The target is an RNA methyltransferase from Alphaproteobacteria, or possibly one domain of it: MAYQEQLADRLRIALDPALPLEERRMFGGLIFLFAGRMLCGTSGEDFMFRVGAARMEEALRQTGARPVQLGDRAPMSGFVWVQGSAVAGDAIDRWLHWCLENQRGLEPAQKRAP

The starting binder is an antibody Fv: VH: EVQLLESGGGLVQPGGSLRLSCAVSGITVSSNYMNWVRQAPGKGLEWIGIILRVGSTSYATWAKGRFTISRDNSKNTVYLQMNSLRAEDTAVYYCARDRPGGDDYSSFDLWGQGTLVTVSS VL: DIQMTQSPSSVSASVGDRVTITCQSSPSSFLSSVSWYQQKPGKAPKLLIYETSNLQSGVPSRFSGSGSGTDFTLTISSLQPEDFATYYCGGNYFDSLGITFGGGTKVEIK

Predicted starting complex, target first:
């Protein structure tokens, strides 16, 4: 399989079912689209999160996080891979909060508690 | 036979409004991603927006606020509501379907014949 | 602000010629692939190539697509009379379902 259903289910469970989400198979994985734009997904043993440029530096400091890179191009700003095993319990909620914050166009909060 | 047929085009004055229809046959509109694309006379193609299977919509930046895509599943029809029309909105308007299946991104494998909208005094 | 630059804007060619059309995205775009369309006067566009290099069903094998990153090419290996038309690339984004079209290339009889 190109993605693990267990990781896909963790995303499905954590995401608000009232959101206008569309699941689509892409890049050998499963991607969740919000109004036609990538929000998050999973491929192999990783999650993909679109946290946005403003959150990128903070996201990359998280255990198991690394930039998304297509071939020899520079890393894609605002996108990270995170090992599924590095996202314990409800830590996924912080990641999804960043994704939804980016989707709404809100500026990330400096030093604000989640 | 799968067909997309646009209608509702015509002459409209600047500042006016117009609703275009795309009647769909041979496929279920709510099972497909449906798009609107326009082409000004003698010019290139310009994507307007998309309506997803779940009914959410997304638009090109220039179209937000003036153009709205909707659909009526019982009539198997997609609509484009255009408001505050300007001369530069004069174009042929096409509806188009995203190619179904696979791991591909947007590519439009079915197009209607288009309907002409002319915005003029 | 994603841009697709298509060149040339026009080309005069004879039946049997090899025609090459290019499409380039800005370096900051999240482009993953392109699609190619043919349009004849008074008609809707017709899909030729999807996902950069895949030939749409019913399209002659003289059409081919290639490229990656920011640079993509449509090639007509031996131009036929029915190939005189305008061609558009459409940029497919990594992160969304929308499309950005190139400015078009008109292929005319020499």
């Amino acid at each position: 399989m190109a993605y693990q259903e267990q990781l896909a289910d963790r995303l499905r469970i954590a995401l608000d079912p009232a959101l206008p989400l569309e699941e689509r198979r892409m890049f050998g994985g499963l991607i969740f689209l919000f109004a036609g734009r990538m929000l998050c997904g999973t491929s192999g043993e990783d999650f993909m999160f679109r946290v946005g440029a403003a959150r990128m530096e903070e996201a990359l400091r998280q255990t198991g996080a690394r930039p998304v890179q297509l071939g020899d191009r520079a890393p894609m700003s605002g996108f990270v891979w995170v090992q599924g095993s590095a996202v314990a319990g409800d830590a996924i909620d912080r990641w999804l909060h960043w994704c939804l914050e980016n989707q709404r166009g809100l500026e990330p909060a400096q030093k604000r508690a989640p | 036979e799968v067909q997309l047929l646009e209608s509702g085009g015509g002459l409209v004055q600047p500042g006016g409004s117009l609703r275009l229809s795309c009647a769909v046959s041979g496929i279920t509109v709510s099972s497909n991603y449906m798009n609107w694309v326009r082409q000004a006379p003698g010019k290139g193609l310009e994507w307007i927006g998309i309506i997803l299977r779940v009914g959410s919509t997304s638009y090109a930046t220039w179209a937000k606020g003036r153009f709205t895509i909707s659909r009526d599943n019982s009539k198997n029809t997609v609509y484009l509501q255009m408001n505050s029309l300007r001369a530069e909105d004069t174009a042929v308007y096409y509806c188009a379907r995203d190619r179904p299946g696979g791991d591909d991104y947007s590519s439009f494998d079915l197009w209607g014949q288009g309907t002409l909208v002319t915005v003029s005094s | 602000d994603i841009q697709m630059t298509q060149s040339p804007s026009s080309v005069s060619a004879s039946v049997g010629d090899r025609v090459t059309i290019t499409c380039q995205s800005s370096p900051s775009s999240f482009l993953s692939s392109v699609s190619w369309y043919q349009q004849k006067p008074g008609k809707a566009p017709k899909l030729l190539i999807y996902e950069t290099s895949n030939l749409q069903s019913g399209v002659p094998s003289r059409f081919s697509g290639s490229g990656s990153g920011t640079d993509f090419t449509l090639t007509i290996s031996s131009l036929q009379p029915e190939d005189f038309a305008t061609y558009y690339c459409g940029g497919n984004y990594f992160d969304s379902l929308g499309i950005t079209f190139g400015g078009g290339t008109k292929v005319e009889i020499k």

The site spans target strands and loops, with a charged stretch from Glu22 to Arg25 and a hydrophobic patch that includes Phe27, Met38, Met48, Leu70, Met76 and Phe79. The heavy chain initially faces the charges, while light-chain Phe94 sits against the patch. Numbering is sequential along each chain, not by an antibody scheme. All structures and outcomes here are computed, not measured.

Does the light-chain Leu31Trp + Asp95Phe variant bind more tightly than the starting design does? No, it is predicted to bind far less tightly. Originally, Leu31 in CDR-L1 hydrogen-bonds through its backbone to target Arg73, and Asp95 in CDR-L3 forms a salt bridge with target Arg50. The variant cannot be placed reliably. The aromatic rings may be too bulky, but neither can be blamed alone.

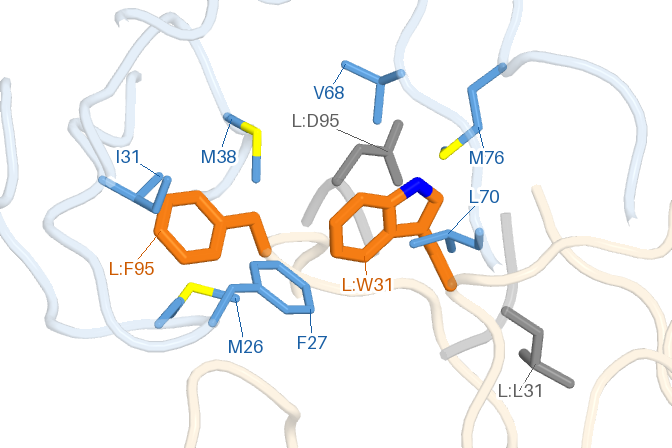
Light-chain Leu31Trp + Asp95Phe is laid onto the starting pose, with old side chains gray, new ones orange and target residues, including Phe27, Met38 and Leu70, blue. Only one of the repeated predictions is pictured each time, with dashes for its possible hydrogen bonds; the text follows the consensus of the predictions, so the two can differ.

Does light-chain Ser32Tyr + Asp95Asn bring about stronger binding? Yes, stronger binding is predicted, and this becomes the parent sequence, the best design so far and the base for further substitutions. In CDR-L1, Ser32 has no lasting contact, whereas Tyr32 rests against target Phe27, a natural partner for an aromatic ring. Asn95 gives up the salt bridge to target Arg50 and the backbone hydrogen bond to Met38. The pose also shifts, bringing heavy-chain Ser56 against target Ala35. The ring contact plausibly helps, though this trial does not isolate it.

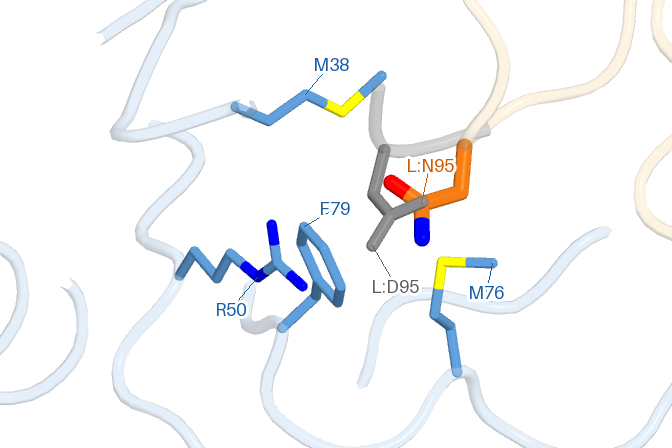
Light-chain Asp95Asn is shown with target Met38, Arg50, Met76 and Phe79.

Will the target be bound less tightly after heavy-chain Ser106Met? Yes, far less tightly, by prediction. This CDR-H3 serine has no regular partner, and methionine only grazes target Arg24. Some packing is gained elsewhere, but heavy-chain Tyr33 and Asp104 lose hydrogen bonds to the target backbone, suggesting that the longer side chain disturbs its neighbours.

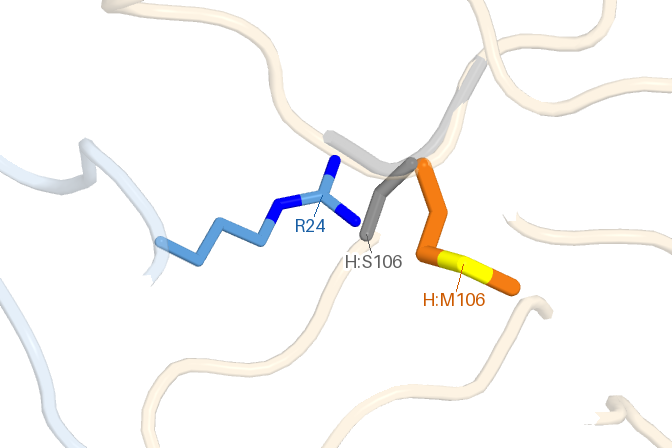
Heavy-chain Ser106Met appears beside target Arg24, with the old binder laid onto the new pose.

Does the light-chain Ser96Trp variant bind more tightly than the parent sequence does? No, its computed binding is much weaker. Ser96 in CDR-L3 just brushes target Met26, and with tryptophan no dependable pose emerges. There may be too little room for an indole ring.

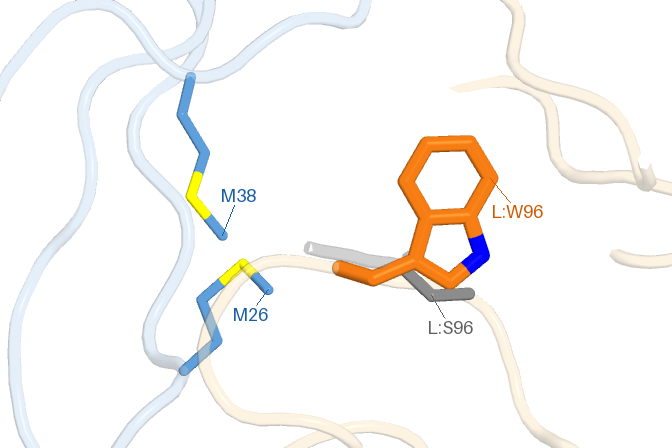
Light-chain Ser96Trp is laid onto the earlier pose near target Met26 and Met38.

Does heavy-chain Leu52Glu strengthen binding? No, predicted binding weakens sharply. Leu52 in CDR-H2 lies against target Glu22 and Leu33. The variant's placement is uncertain, but a carboxylate between another acid and a hydrophobic side chain would probably suit neither.

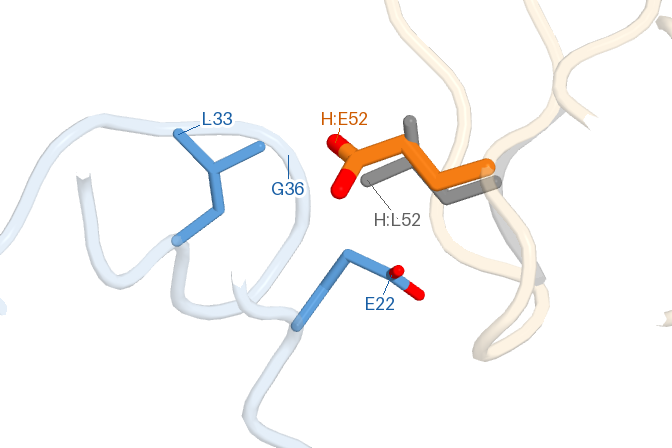
Heavy-chain Leu52Glu is overlaid on the earlier pose with target Glu22, Leu33 and Gly36.

Will the target be held less tightly after light-chain Ser29Gln? Yes, the modelled hold is far looser. Ser29 in CDR-L1 hydrogen-bonds through its backbone to target Arg73, which Gln29 hardly reaches, and light-chain Phe94 loses contact with target Met38. In these surroundings, glutamine seems to give up a bond without earning packing in return.

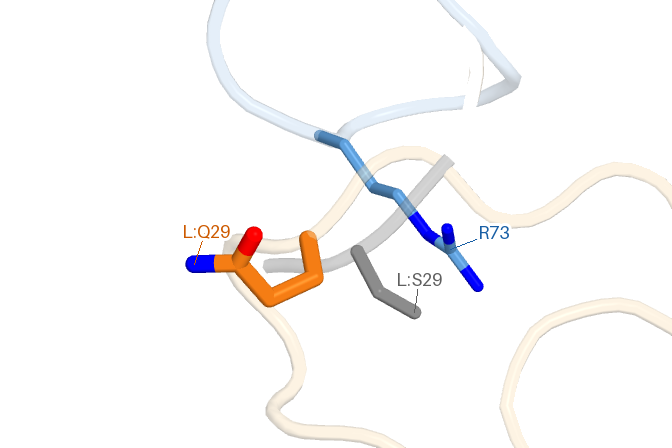
Light-chain Ser29Gln is shown beside target Arg73.

Does the light-chain Tyr32Gln variant bind more tightly? No, it is expected to bind much less tightly. Tyr32 leans on target Phe27, and the glutamine variant finds no convincing pose. This single substitution shows that the tyrosine matters to the prediction, probably because a flexible amide cannot replace its flat aromatic face.

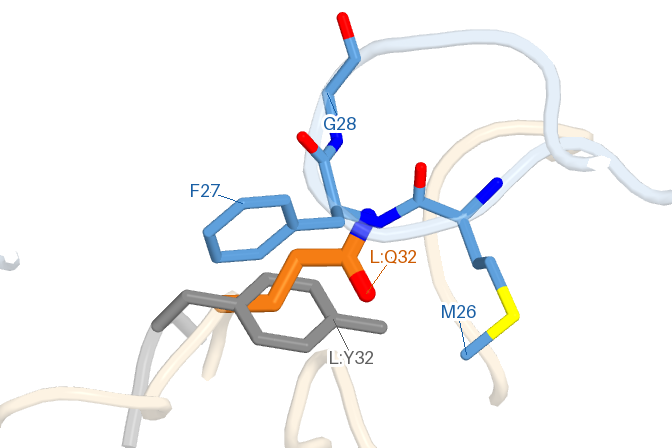
Light-chain Tyr32Gln is laid onto the earlier pose near target Met26, Phe27 and Gly28.

Does heavy-chain Tyr33Gln + Tyr105Trp bring about stronger binding? No, computed binding falls steeply. Tyr33 in CDR-H1 hydrogen-bonds to target Glu22 and the Glu23 backbone and lies against Arg24, while Tyr105 in CDR-H3 runs along target Arg24 and Arg25. With no trustworthy structure for the variant, the cause could be the lost ring, the enlarged ring or both.

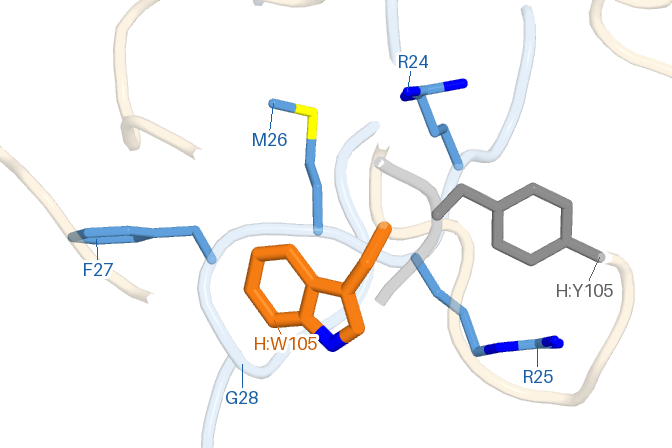
Heavy-chain Tyr105Trp is overlaid on the earlier pose along target Arg24 to Gly28.

Will the target be bound less tightly after heavy-chain Leu52Asn + light-chain Tyr32Trp? Yes, far less tightly in the prediction. Asparagine puts a shorter, polar group where leucine meets target Leu33, and tryptophan enlarges the ring facing target Phe27. Either could spoil the fit, and the pose is too uncertain to say which.

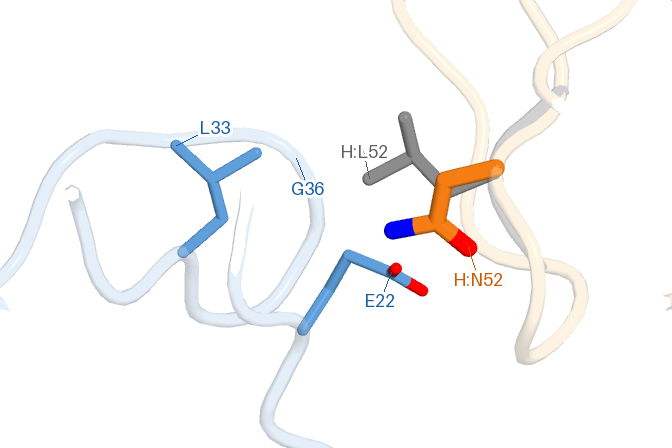
Heavy-chain Leu52Asn is laid onto the earlier pose with target Glu22, Leu33 and Gly36.

Does the heavy-chain Tyr105Ser variant bind more tightly than the parent sequence does? Yes, tighter binding is predicted, and the substitution is carried forward. Serine keeps none of tyrosine's steady contacts with target Arg24 and Arg25. However, neighbouring heavy-chain Asp104 trades several contacts for a salt bridge with target Arg25, a hydrogen bond between its backbone and that of Phe27, and packing against Gly28. The smaller residue may let CDR-H3 settle more comfortably.

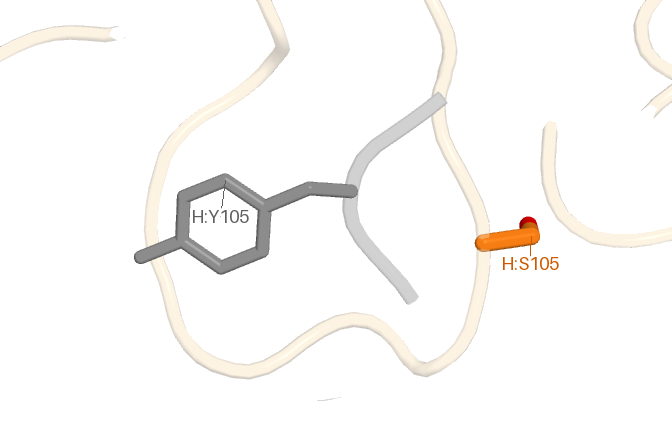
Heavy-chain Tyr105Ser is shown with the old binder laid onto the new pose and no target residue near enough to draw.

Does heavy-chain Tyr33Phe + light-chain Ser29Gln + Phe30Tyr + Tyr93Ala bring about stronger binding? Yes, modelled binding strengthens, and all four enter the parent sequence. Heavy-chain Phe33 loses tyrosine's hydrogen bonds but keeps its ring against target Glu22 and Arg24. Light-chain Gln29 now packs against target Leu70 and Arg73, and light-chain Tyr30 keeps target Leu70 while exchanging Met76 for Gly71. In CDR-L3, Ala93 skims target Phe27, where tyrosine had no stable contact.

The pose shifts too: heavy-chain Asp104 loses its recent gains, while heavy-chain Asp103 and Ser105 form backbone hydrogen bonds with target Gly28 and Arg25, respectively. No one substitution earns the credit, but Ser29Gln, harmful alone, is accommodated in this company.

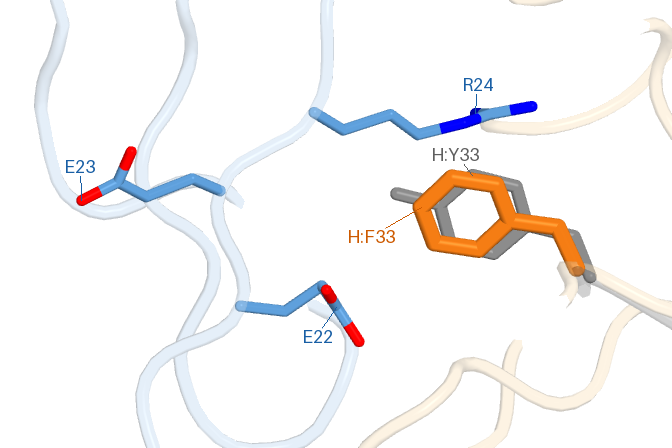
Heavy-chain Tyr33Phe is shown with target Glu22, Glu23 and Arg24.

Will the target be held less tightly after heavy-chain Asp104Trp? Yes, the predicted loss is large. Asp104 now makes only glancing contact with target Arg25, Met26 and Phe27, yet the variant has no reliable placement. A bulky ring here may keep the adjoining CDR-H3 backbone from reaching the target.

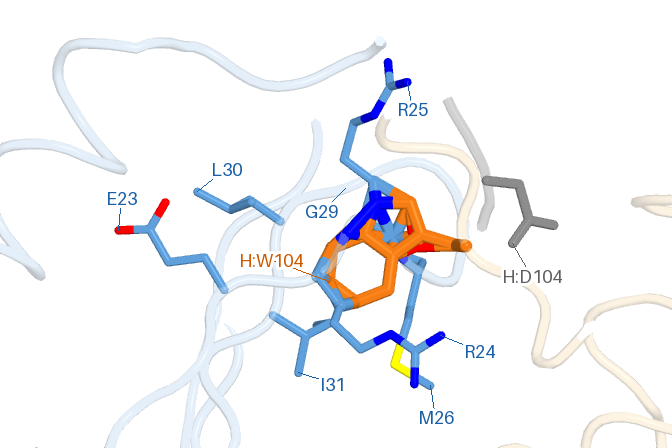
Heavy-chain Asp104Trp appears among target residues including Arg24, Arg25, Met26 and Gly29.

Does the heavy-chain Leu52Trp variant bind more tightly? No, far weaker binding is expected. Leucine's contacts with target Glu22 and Leu33 give way to an unresolved pose. Taken with the glutamate result, this suggests that the position needs moderate size as well as nonpolar character.

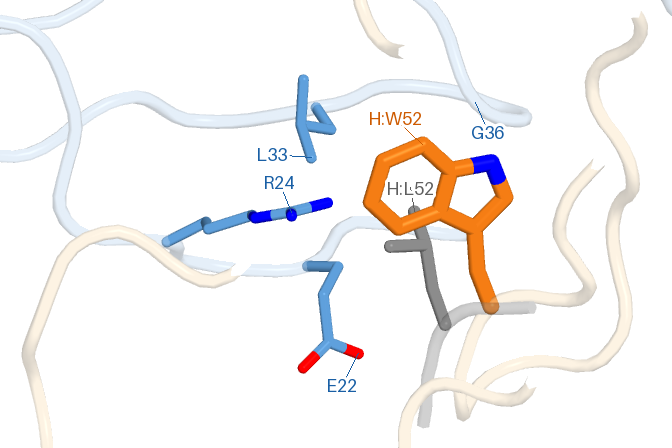
Heavy-chain Leu52Trp is shown with target Glu22, Arg24, Leu33 and Gly36.

Does heavy-chain Asp103Gln bring about stronger binding? No; predicted binding roughly matches that of the parent sequence, which is retained. Glutamine loses this CDR-H3 position's salt bridge with target Arg25 but keeps the backbone hydrogen bond with Gly28, and light-chain Asn95 gains contact with target Phe79. The charge appears dispensable, or its loss is offset.

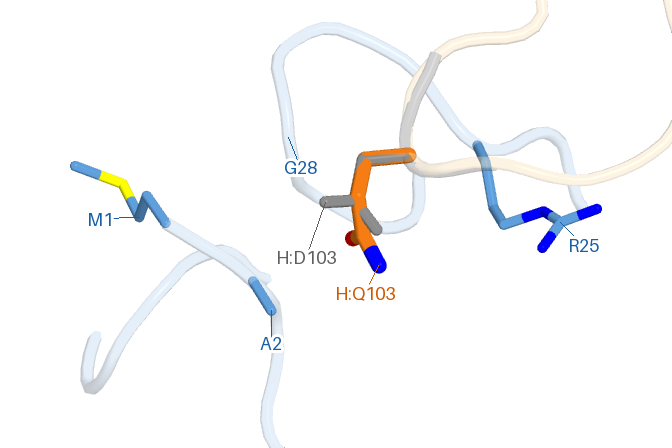
Heavy-chain Asp103Gln is shown with target Met1, Ala2, Arg25 and Gly28.

Will the target be bound less tightly after heavy-chain Asp103Glu + light-chain Gln29Leu? No, about equally tightly by prediction, and neither substitution is kept. Despite its charge, Glu103 also loses the salt bridge to target Arg25 while preserving the backbone bond to Gly28. Leu29 meets target Leu70 and Arg73 as glutamine does, suggesting that this packing needs no amide.

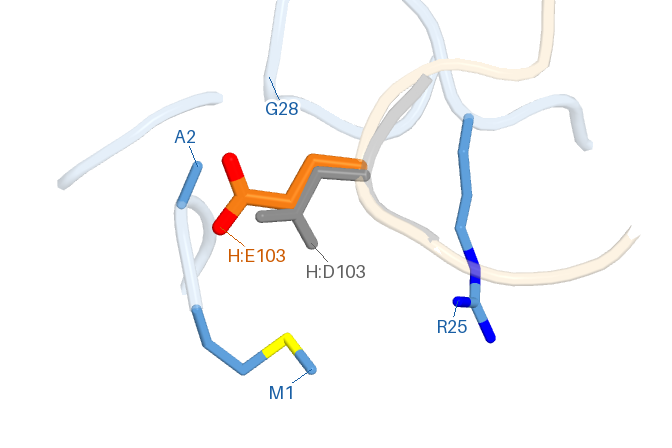
Heavy-chain Asp103Glu appears beside target Met1, Ala2, Arg25 and Gly28.

Does the heavy-chain Ser56Ala + Ser58Val + Asp103Thr + light-chain Phe94Trp variant bind more tightly? No, its computed binding is far weaker. In CDR-H2, Ala56 keeps contact with target Ala35, and Val58 firms up a faint contact with target Gly36. But Thr103 loses both the salt bridge and the backbone bond, and heavy-chain Ser105 lets go of target Arg24 and Arg25. Trp94 retains target Phe27, Leu70 and Met76 while losing Met38, Met48, Val68 and Phe79. Either set of losses could explain the result.

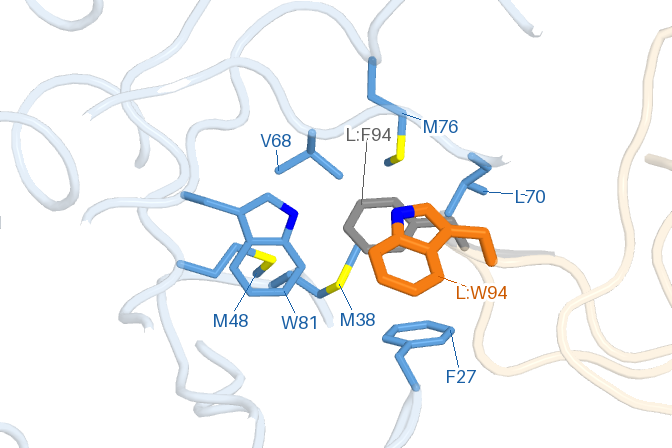
Light-chain Phe94Trp appears among target residues including Phe27, Met38, Met48, Val68 and Leu70.

The best design overall carries heavy-chain Tyr33Phe + Tyr105Ser and light-chain Ser29Gln + Phe30Tyr + Ser32Tyr + Tyr93Ala + Asp95Asn. It has a confidently modelled interface and is predicted to bind far better than the start.

Its sequence is: VH: EVQLLESGGGLVQPGGSLRLSCAVSGITVSSNFMNWVRQAPGKGLEWIGIILRVGSTSYATWAKGRFTISRDNSKNTVYLQMNSLRAEDTAVYYCARDRPGGDDSSSFDLWGQGTLVTVSS VL: DIQMTQSPSSVSASVGDRVTITCQSSPSQYLYSVSWYQQKPGKAPKLLIYETSNLQSGVPSRFSGSGSGTDFTLTISSLQPEDFATYYCGGNAFNSLGITFGGGTKVEIK

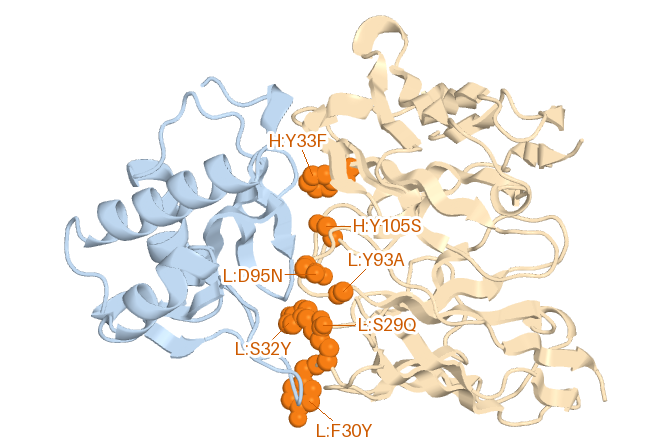
The whole complex shows the target in pale blue, the binder in pale orange and side chains that differ from the start as orange spheres.

What, then, does this target want from a binder? At its hydrophobic patch, the predictions favor light-chain Phe94 reaching broadly across the surface, light-chain Tyr32 against target Phe27, and light-chain Tyr30 against target Leu70. In the final setting, glutamine or leucine appears to serve at light-chain position 29.

Along the charged stretch, they favor an aromatic ring at heavy-chain position 33 and leucine at 52. Heavy-chain Arg53 and Asp98 form salt bridges with target Glu22 and Arg24, respectively, though no trial tests them. CDR-H3 does well with a small serine at 105 and backbone hydrogen bonds to target Arg25 and Gly28, while heavy-chain position 103 accepts aspartate, glutamine or glutamate.

The predictions disfavor an acid or a large ring at heavy-chain position 52, glutamine at light-chain position 32, and added bulk at heavy-chain positions 104 and 106 or light-chain position 96. Every variant with a new tryptophan fares far worse, although several carry other substitutions too. A position that makes little contact with this target does not necessarily have room to grow.